# Shaping a minibinder against a cucumber UspA domain

Target, a UspA domain-containing protein from Cucumis sativus: MATEEKQVIVIGVDDSEYATYALEWTLDHFFSSTPNPPFKLVVVYAKPFPDVFVGVGGPGMIVGSAGSYQFLNEDLKKKAALVIATARGICESKSVNDVKYEVDEGDARYVLCQAVEKHNASMLVVGSHGYGALKRAFLGSVSDYCAHQASCTVMIVKKLKTKEG

Starting minibinder, 79 residues: SDDDDEYLTLKGVRKFLRSVAKELGTEPPEVFPEDMVQTVRNRMKHLKFFGMSKKAILKKMRAEAKAQAKAAKAELAAQ

The predicted pose of the binder on its target:
């Protein structure tokens, strides 16, 4: 029974406090305030590339090089699984269960822009920092790039640390 | 052009990897691991997305391969 499609929000996550804050903020403001939110959420993590040329020299030249590629990639996959598990736990704790979780390999700037296109997203959500960004910069390189280049509305969720009071 | 985008196909990536292996003085395998081929292709697509020309992409990827081969060779020689 296909009906009118919900608009899609893509959110970029990583293991940073900025990503966690952005996800919680988005759930609270767009999903938890109504029993039938008008949006579908897609959570996207950009998994870094492993070293790709370790085995180009052929098997006889680099002993164990194919194993090194596989081993490094498995570690990256395990980290990705942990990031996704954390995001899933947060969504479930707020009773938001109709969520799609994706891990795509590559640079977060590319991965997030491609996810917007893939899902025909109405909005891309990113934290102000993450992916190794310098804390004292106004925006991390990923959020800055997405604000200029993504093909949809971009919401940058700033984590404003204030003292209680 | 279409010719400018052939390097981004799986066939083009395999051709590139074979040429790099020969340039490094090694015999390329008949079949590169499929996940390796896909990762190289995705890296090239990323570089194109960020505005690099075909020439610059191939030069960068080849330079990285040579650097990794040189480092591996030096480590083996030190054993």
């Amino acid at each position: 029974m296909a009906t009118e499609e919900k608009q899609v929000i893509v959110i970029g996550v990583d293991d940073s406090e900025y990503a966690t804050y952005a996800l919680e903020w988005t759930l609270d403001h767009f999903f938890s305030s109504t029993p039938n939110p008008p949006f579908k959420l897609v959570v996207v993590y950009a998994k870094p590339f492993p070293d790709v040329f370790v085995g180009v020299g052929g098997p006889g030249m680099i002993v164990g090089s194919a194993g090194s590629y596989q081993f490094l990639n498995e570690d990256l996959k395990k980290k990705a699984a942990l990031v996704i598990a954390t995001a899933r736990g947060i969504c479930e704790s707020k009773s938001v269960n109709d969520v799609k979780y994706e891990v795509d390999e590559g640079d977060a700037r590319y991965v997030l822009c491609q996810a917007v296109e893939k899902h025909n997203a109405s909005m891309l959500v990113v934290g102000s920092h993450g992916y190794g960004a310098l804390k004292r910069a106004f925006l991390g390189s990923v959020s800055d790039y997405c604000a200029h280049q993504a093909s949809c509305t971009v919401m940058i969720v700033k984590k404003l640390k204030t003292k209680e009071g | 052009s279409d010719d400018d985008d052939e390097y981004l196909t799986l066939k083009g990536v395999r051709k590139f990897l074979r040429s790099v292996a020969k340039e490094l003085g090694t015999e390329p395998p008949e079949v590169f691991p499929e996940d390796m081929v896909q990762t190289v292709r995705n890296r090239m697509k990323h570089l194109k997305f960020f505005g690099m020309s075909k020439k610059a992409i191939l030069k960068k990827m080849r330079a990285e391969a040579k650097a990794q081969a040189k480092a591996a060779k030096a480590e083996l020689a030190a054993q």

The target site combines helix residues (Tyr69 to Phe71, Arg109, Tyr110, Cys113, Gln114, Tyr145), a strand residue (Glu105) and loops (Phe49, Pro50, Val52, Ser65, Gly67, Ser68, Gly106, Asp107). All structures and binding effects here are computed, and none is measured.

Each mutant is compared with the parent, the best design so far. The first parent is the starting binder, which has no reliable modelled position on the target. Changes always refer to the binder, and since they come in groups, single causes are inferences.

## 1. What does D35N + R43Y + E64L do?

Predicted affinity is about the same. The changes remove two charges from helix 2 and one from helix 3, but the binder still finds no definite position, and the parent stays.

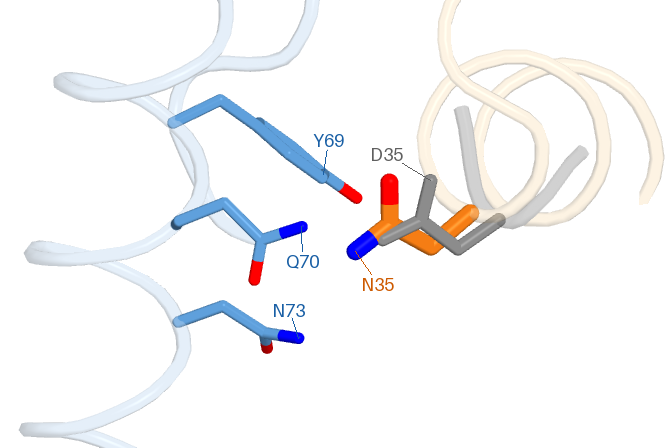
D35N near target Tyr69, Gln70 and Asn73, with the old side chain gray, the new one orange and target residues blue. Throughout, dashed lines are the polar contacts of just the one model drawn; the text follows the consensus of the predictions, so the two can differ.

## 2. How does L24I + V40I + F50W fare?

The mutant is predicted to bind much like the parent and is set aside. These swaps in helices 1 and 2 alter size or shape while staying hydrophobic, and the placement remains uncertain.

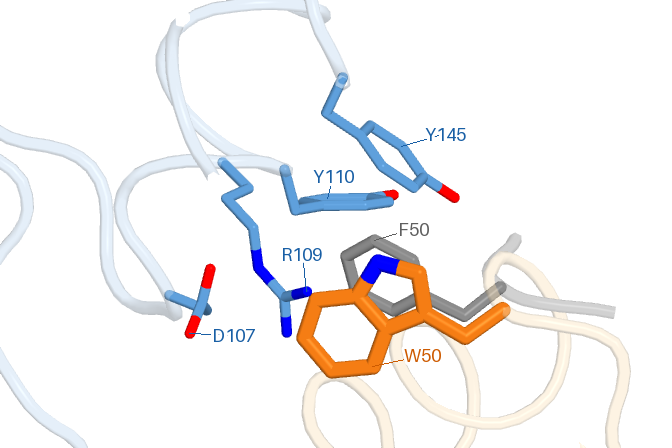
F50W beside target Asp107, Arg109, Tyr110 and Tyr145.

## 3. What comes of A21E + R43F + H46Y?

The modelled interaction is essentially unchanged, although contacts now appear. Glu21 in helix 1 lies against target Met61. In helix 2, Phe43 meets target Phe49 and Val54, while Tyr46 meets target Phe49 and Asp107. Contact alone need not raise predicted affinity, and the parent stays.

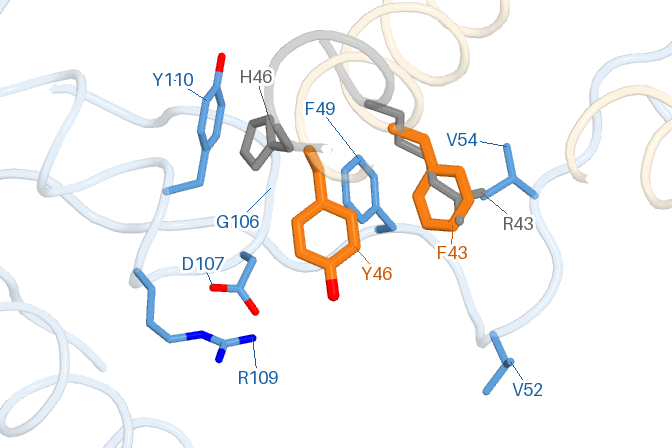
H46Y and R43F near target Phe49, Val54, Asp107 and Tyr110.

## 4. What is the effect of T39D + M61R + L76Q?

The set is expected to hurt and is dropped. It adds an acid to helix 2 and makes two hydrophobic positions in helix 3 polar. Neither design docks convincingly, so contacts cannot explain the decline.

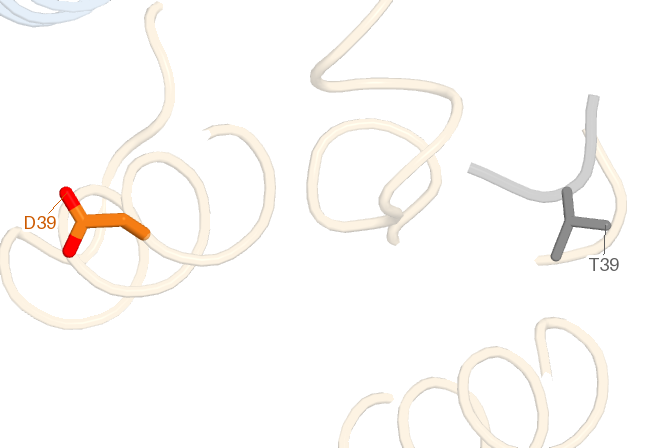
T39D, with the parent laid onto the mutant's pose and no target residue close enough to draw.

## 5. How does M36F + T39S + H46V compare?

Predicted affinity is much higher, and this mutant becomes the parent. Helix 2, previously without a settled position, now rests on the target. Phe36 packs against target Phe53 and Tyr69. Ser39 touches target Tyr69 and hydrogen-bonds to target Glu105, while Val46 sits against target Phe49 and Tyr110.

An aromatic ring, a small hydroxyl and a compact hydrophobic group plausibly suit this mix of rings and an acid, though their separate contributions are unknown.

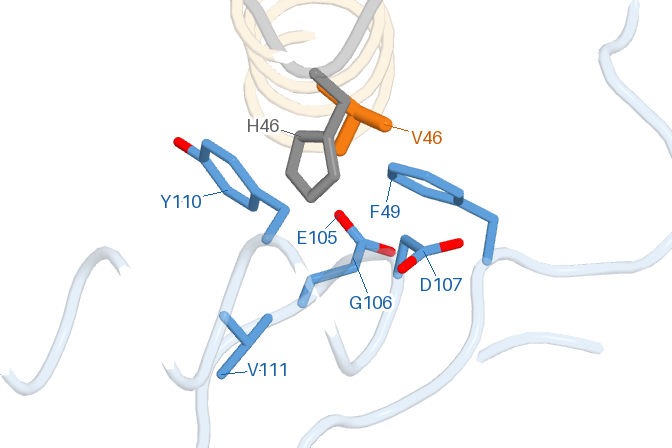
H46V among target Phe49, Glu105, Asp107 and Tyr110.

## 6. What happens with V20T + S39H + Q68I?

The modelled interaction gets weaker, so the parent stays. Thr20 gains contact with target Val56. His39 keeps serine's partners and adds target Phe49 and Pro50. In helix 3, however, Ile68 cannot make glutamine's hydrogen bonds to the backbone of target Phe53 and Val54.

Binder Asp35 and Arg43 also lose hydrogen bonds, to target Tyr69 and Pro50 respectively. The extra packing may not repay these polar losses.

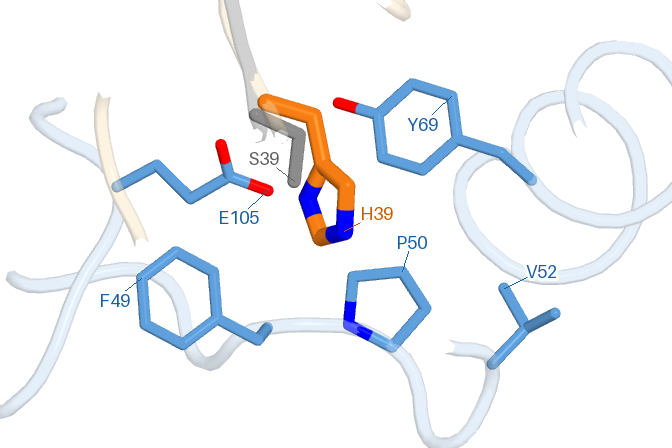
S39H near target Phe49, Pro50, Tyr69 and Glu105.

## 7. Where does V40A + F50E + Q68T lead?

This mutant is predicted to bind far worse and is discarded, with no dependable pose left. In the parent, Val40 and Gln68 both touch target Phe53, and shorter replacements may fall short of it. Phe50, in helix 2, lies against target Asp107, Arg109 and Tyr145. Glutamate removes that ring and could repel the aspartate, despite the nearby arginine.

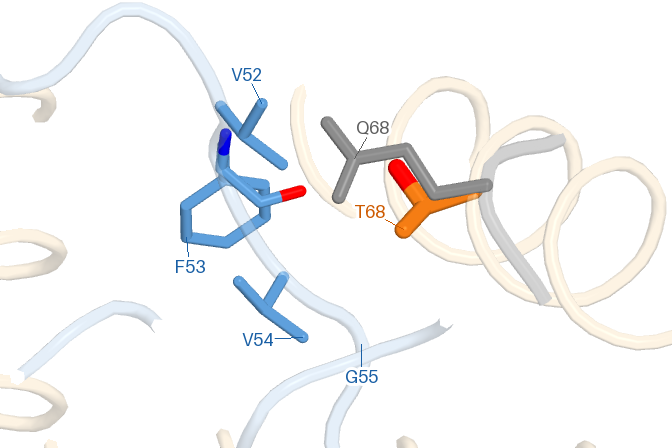
Q68T near target Val52, Phe53, Val54 and Gly55, with the mutant laid onto the parent's pose.

## 8. What does P28L + F50L + E75K do?

Predicted affinity is much lower, and the parent stays. Loop position 28 trades a glancing contact with target Val56 for one with Ile62, and position 75 has no lasting contact either way. Leu50 keeps target Arg109 and Tyr145 but loses Asp107, perhaps covering this patch less well than a flat ring.

The binder shifts, gaining contacts with target Met61 and Gly64 but breaking the hydrogen bond from its Ser39 to target Glu105.

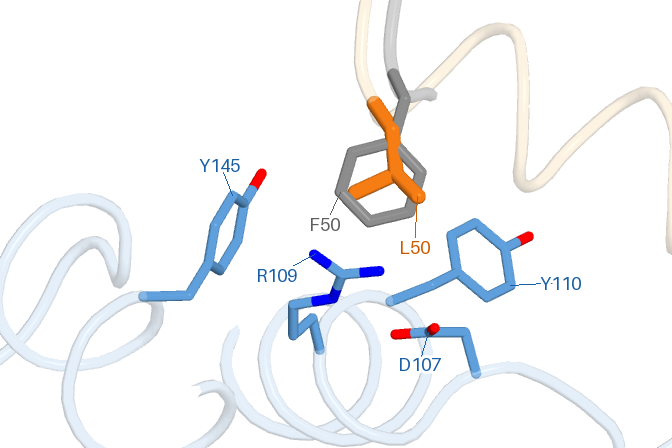
F50L beside target Asp107, Arg109, Tyr110 and Tyr145.

## 9. How does P28F + E64F + A72V fare?

The set is expected to help greatly and gives the new parent. The new side chains' contacts hardly explain why. Phe28 loses proline's faint touch on target Val56. In helix 3, Phe64 only grazes target Val54, where glutamate packed against Phe53, and Val72 newly brushes target Ser68.

The gain may come from a shift in pose. Binder Pro33 reaches target Gln70, binder Gln68 hydrogen-bonds to the backbone of target Tyr69, and binder Glu75 now bonds to target Ser68. In exchange, Phe36 leaves target Phe53, and Asp35 and Arg43 lose their hydrogen bonds to target Tyr69 and Pro50.

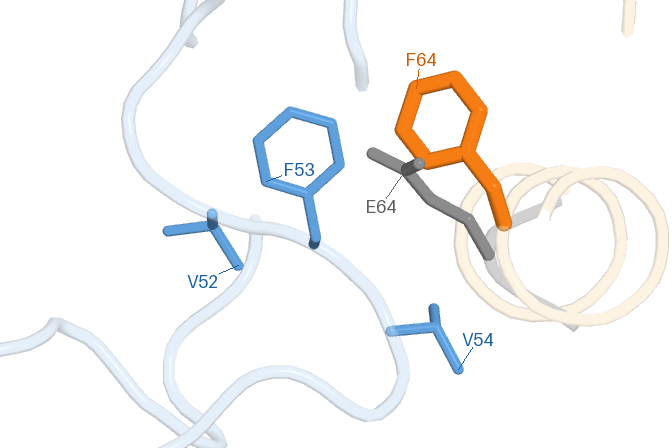
E64F near target Val52, Phe53 and Val54, with the parent laid onto the mutant's pose.

## 10. What comes of F36Q + K45L + A67G?

The modelled interaction gets much weaker, the docking becomes uncertain, and the mutant is dropped. Gln36 removes the ring that lay against target Tyr69, while Leu45 replaces a lysine that skimmed target Tyr110. Position 67 had no regular target contact, but glycine could loosen helix 3.

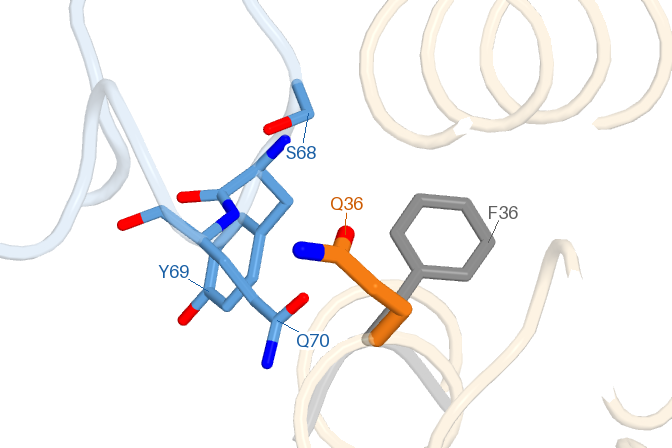
F36Q near target Ser68, Tyr69 and Gln70, with the mutant laid onto the parent's pose.

## 11. What is the effect of S39P + V72I + E75K?

The binder is predicted to bind far worse, so the parent stays. Pro39 still touches target Tyr69, but has no hydroxyl for target Glu105 and may distort helix 2. Ile72 moves from target Ser68 to Ala66. Lys75 only brushes target Ser65 and Gly67, giving up glutamate's hydrogen bonds to Ser68.

With both polar anchors gone, the shifted binder also loses packing against target Tyr69 and Gln70.

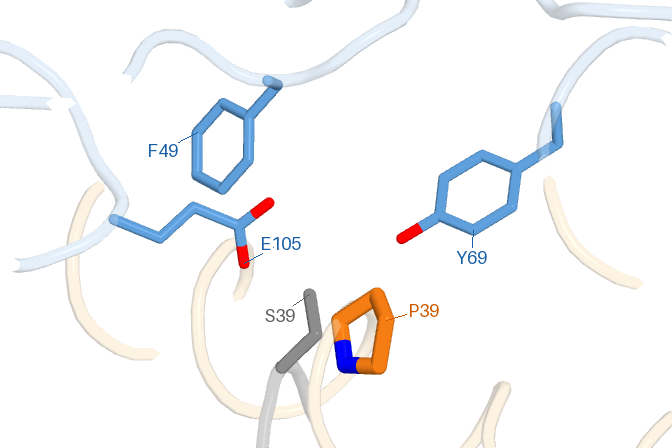
S39P near target Phe49, Tyr69 and Glu105.

## 12. How does F36Y + L47F + F49W compare?

Predicted affinity is higher, and all three changes, each in helix 2, carry forward. Tyr36 preserves the packing against target Tyr69, and position 47 still has no steady partner. Binder Trp49 keeps target Tyr110, adds Cys113 and hydrogen-bonds to Tyr145, which phenylalanine only packed against. Its larger ring and NH donor offer a plausible explanation.

Binder Arg43 also regains its bond to the backbone of target Pro50, and binder Phe64 settles against target Val52.

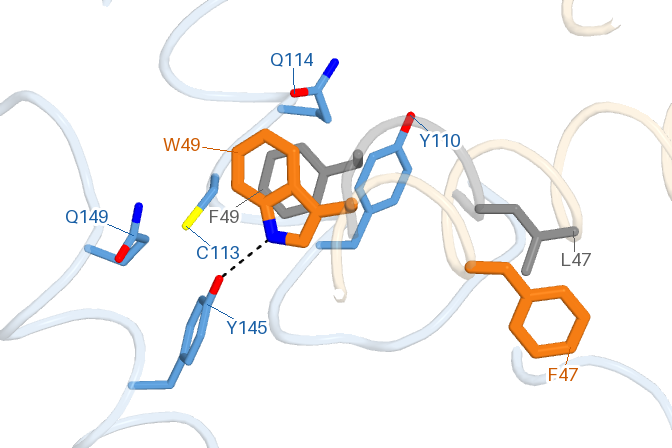
F49W and L47F near target Tyr110, Cys113, Gln114 and Tyr145.

## 13. What happens with F50Y + A63R + F64W?

These changes are expected to hurt and are not kept. Tyr50 retains phenylalanine's packing and adds hydrogen bonds to target Asp107 and Arg109. Position 63 stays out of steady contact, while the bulkier Trp64 trades target Val52 for Phe53. The contacts do not clearly explain the decline, though burying a hydroxyl can cost as much as its bonds return.

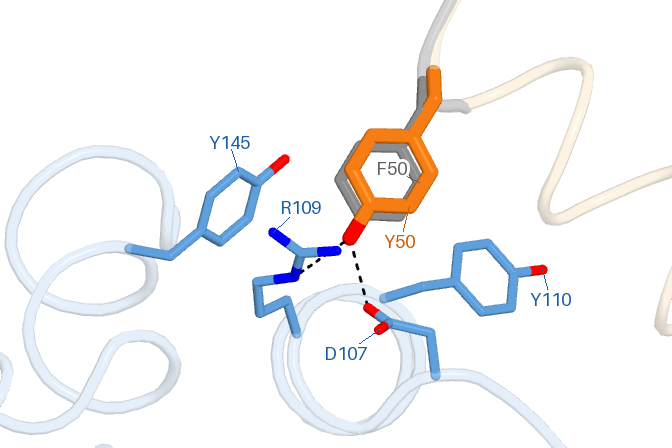
F50Y beside target Asp107, Arg109, Tyr110 and Tyr145.

## 14. Where does V46I + F50L + E75K lead?

Predicted affinity falls sharply, no reliable pose survives, and the parent stays. Ile46 adds bulk where valine fitted against target Phe49 and Tyr110. Leu50 removes the ring beside target Arg109 and Tyr145, and Lys75 replaces the acid bonded to target Ser68. The latter two also appear in mutant 8, so isoleucine cannot be singled out.

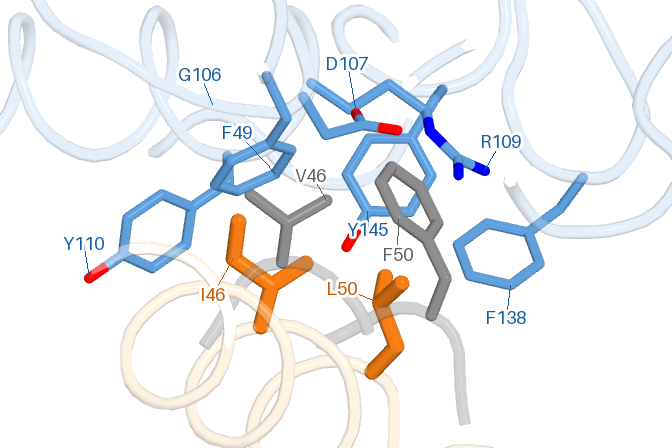
V46I and F50L near target Phe49, Arg109, Tyr110 and Tyr145.

## 15. What does D35Y + N42Y + V46Y do?

The modelled interaction gets far weaker, the binder loses its defined position, and the mutant is discarded. In the parent, Asp35 touches target Tyr69, Asn42 and Val46 both touch target Phe49, and Asn42 hydrogen-bonds to target Glu105. Three large rings may overcrowd this face of helix 2.

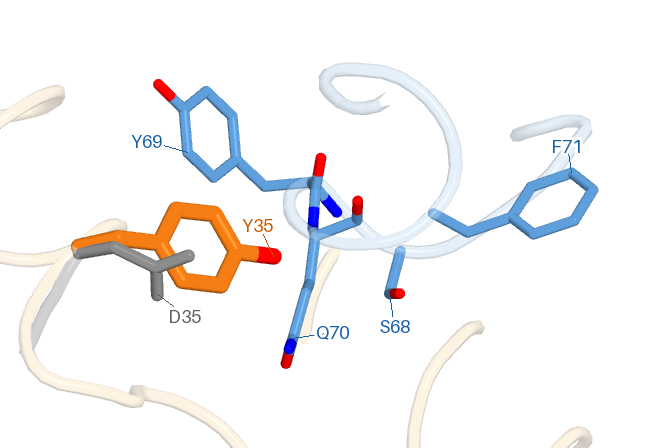
D35Y near target Ser68, Tyr69, Gln70 and Phe71, with the mutant laid onto the parent's pose.

## 16. How does Y36M + R43Y + K60I fare?

This mutant is predicted to bind much worse and is set aside. Met36 still touches target Tyr69, Tyr43 keeps arginine's contacts with target Phe49 and Pro50, and Ile60 in helix 3 newly reaches target Phe53.

The pose shifts, however. Binder Asp35 and Ser39 gain hydrogen bonds to target Tyr69, and Asp35 forms a salt bridge with target Lys77, but binder Ala71 and Glu75 lose their packing and hydrogen bonds, respectively, with target Ser68. That loss may outweigh the gains.

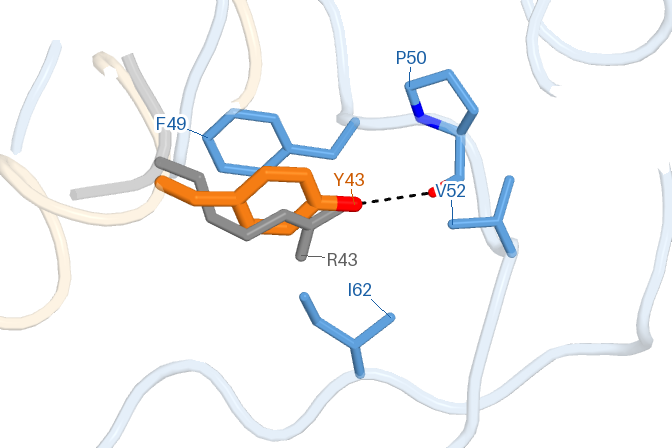
R43Y near target Phe49, Pro50, Val52 and Ile62.

## The resulting design

Mutant 12 is best overall, with a confidently modelled interface and far higher predicted affinity than the start. It carries P28F + M36Y + T39S + H46V + L47F + F49W + E64F + A72V.

Its sequence: SDDDDEYLTLKGVRKFLRSVAKELGTEFPEVFPEDYVQSVRNRMKVFKWFGMSKKAILKKMRAFAKAQAKAVKAELAAQ

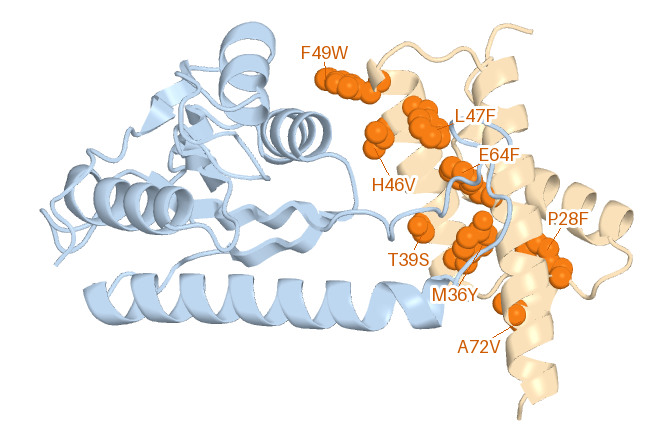
The whole complex, with the target pale blue, the binder pale orange and side chains that differ from the start as orange spheres.

## What this target wants from a binder

The predictions favor a helix 2 that matches the target's rings and polar groups. Binder position 36 suits an aromatic against target Tyr69, alongside binder Asp35. Small polar residues, Ser39 and Asn42, bond to target Glu105, while Arg43 reaches the backbone of target Pro50. Compact Val46 fits against target Phe49 and Tyr110, with Lys45 also touching the latter. Binder Trp49 and Phe50 cover the patch around target Arg109, Tyr110 and Tyr145.

Helix 3 supplies a second grip. Phe64 rests on target Val52, Ala71 lies close to target Gly67 and Ser68, and Gln68 and Glu75 provide hydrogen bonds to target Tyr69 and Ser68.

The predictions disfavor mutants that replace Phe50, remove the ring at 36, put proline at 39 or lysine at 75, or crowd helix 2 with tyrosines, though none of these changes is tested alone. They favor keeping both helices seated over adding contacts at one spot.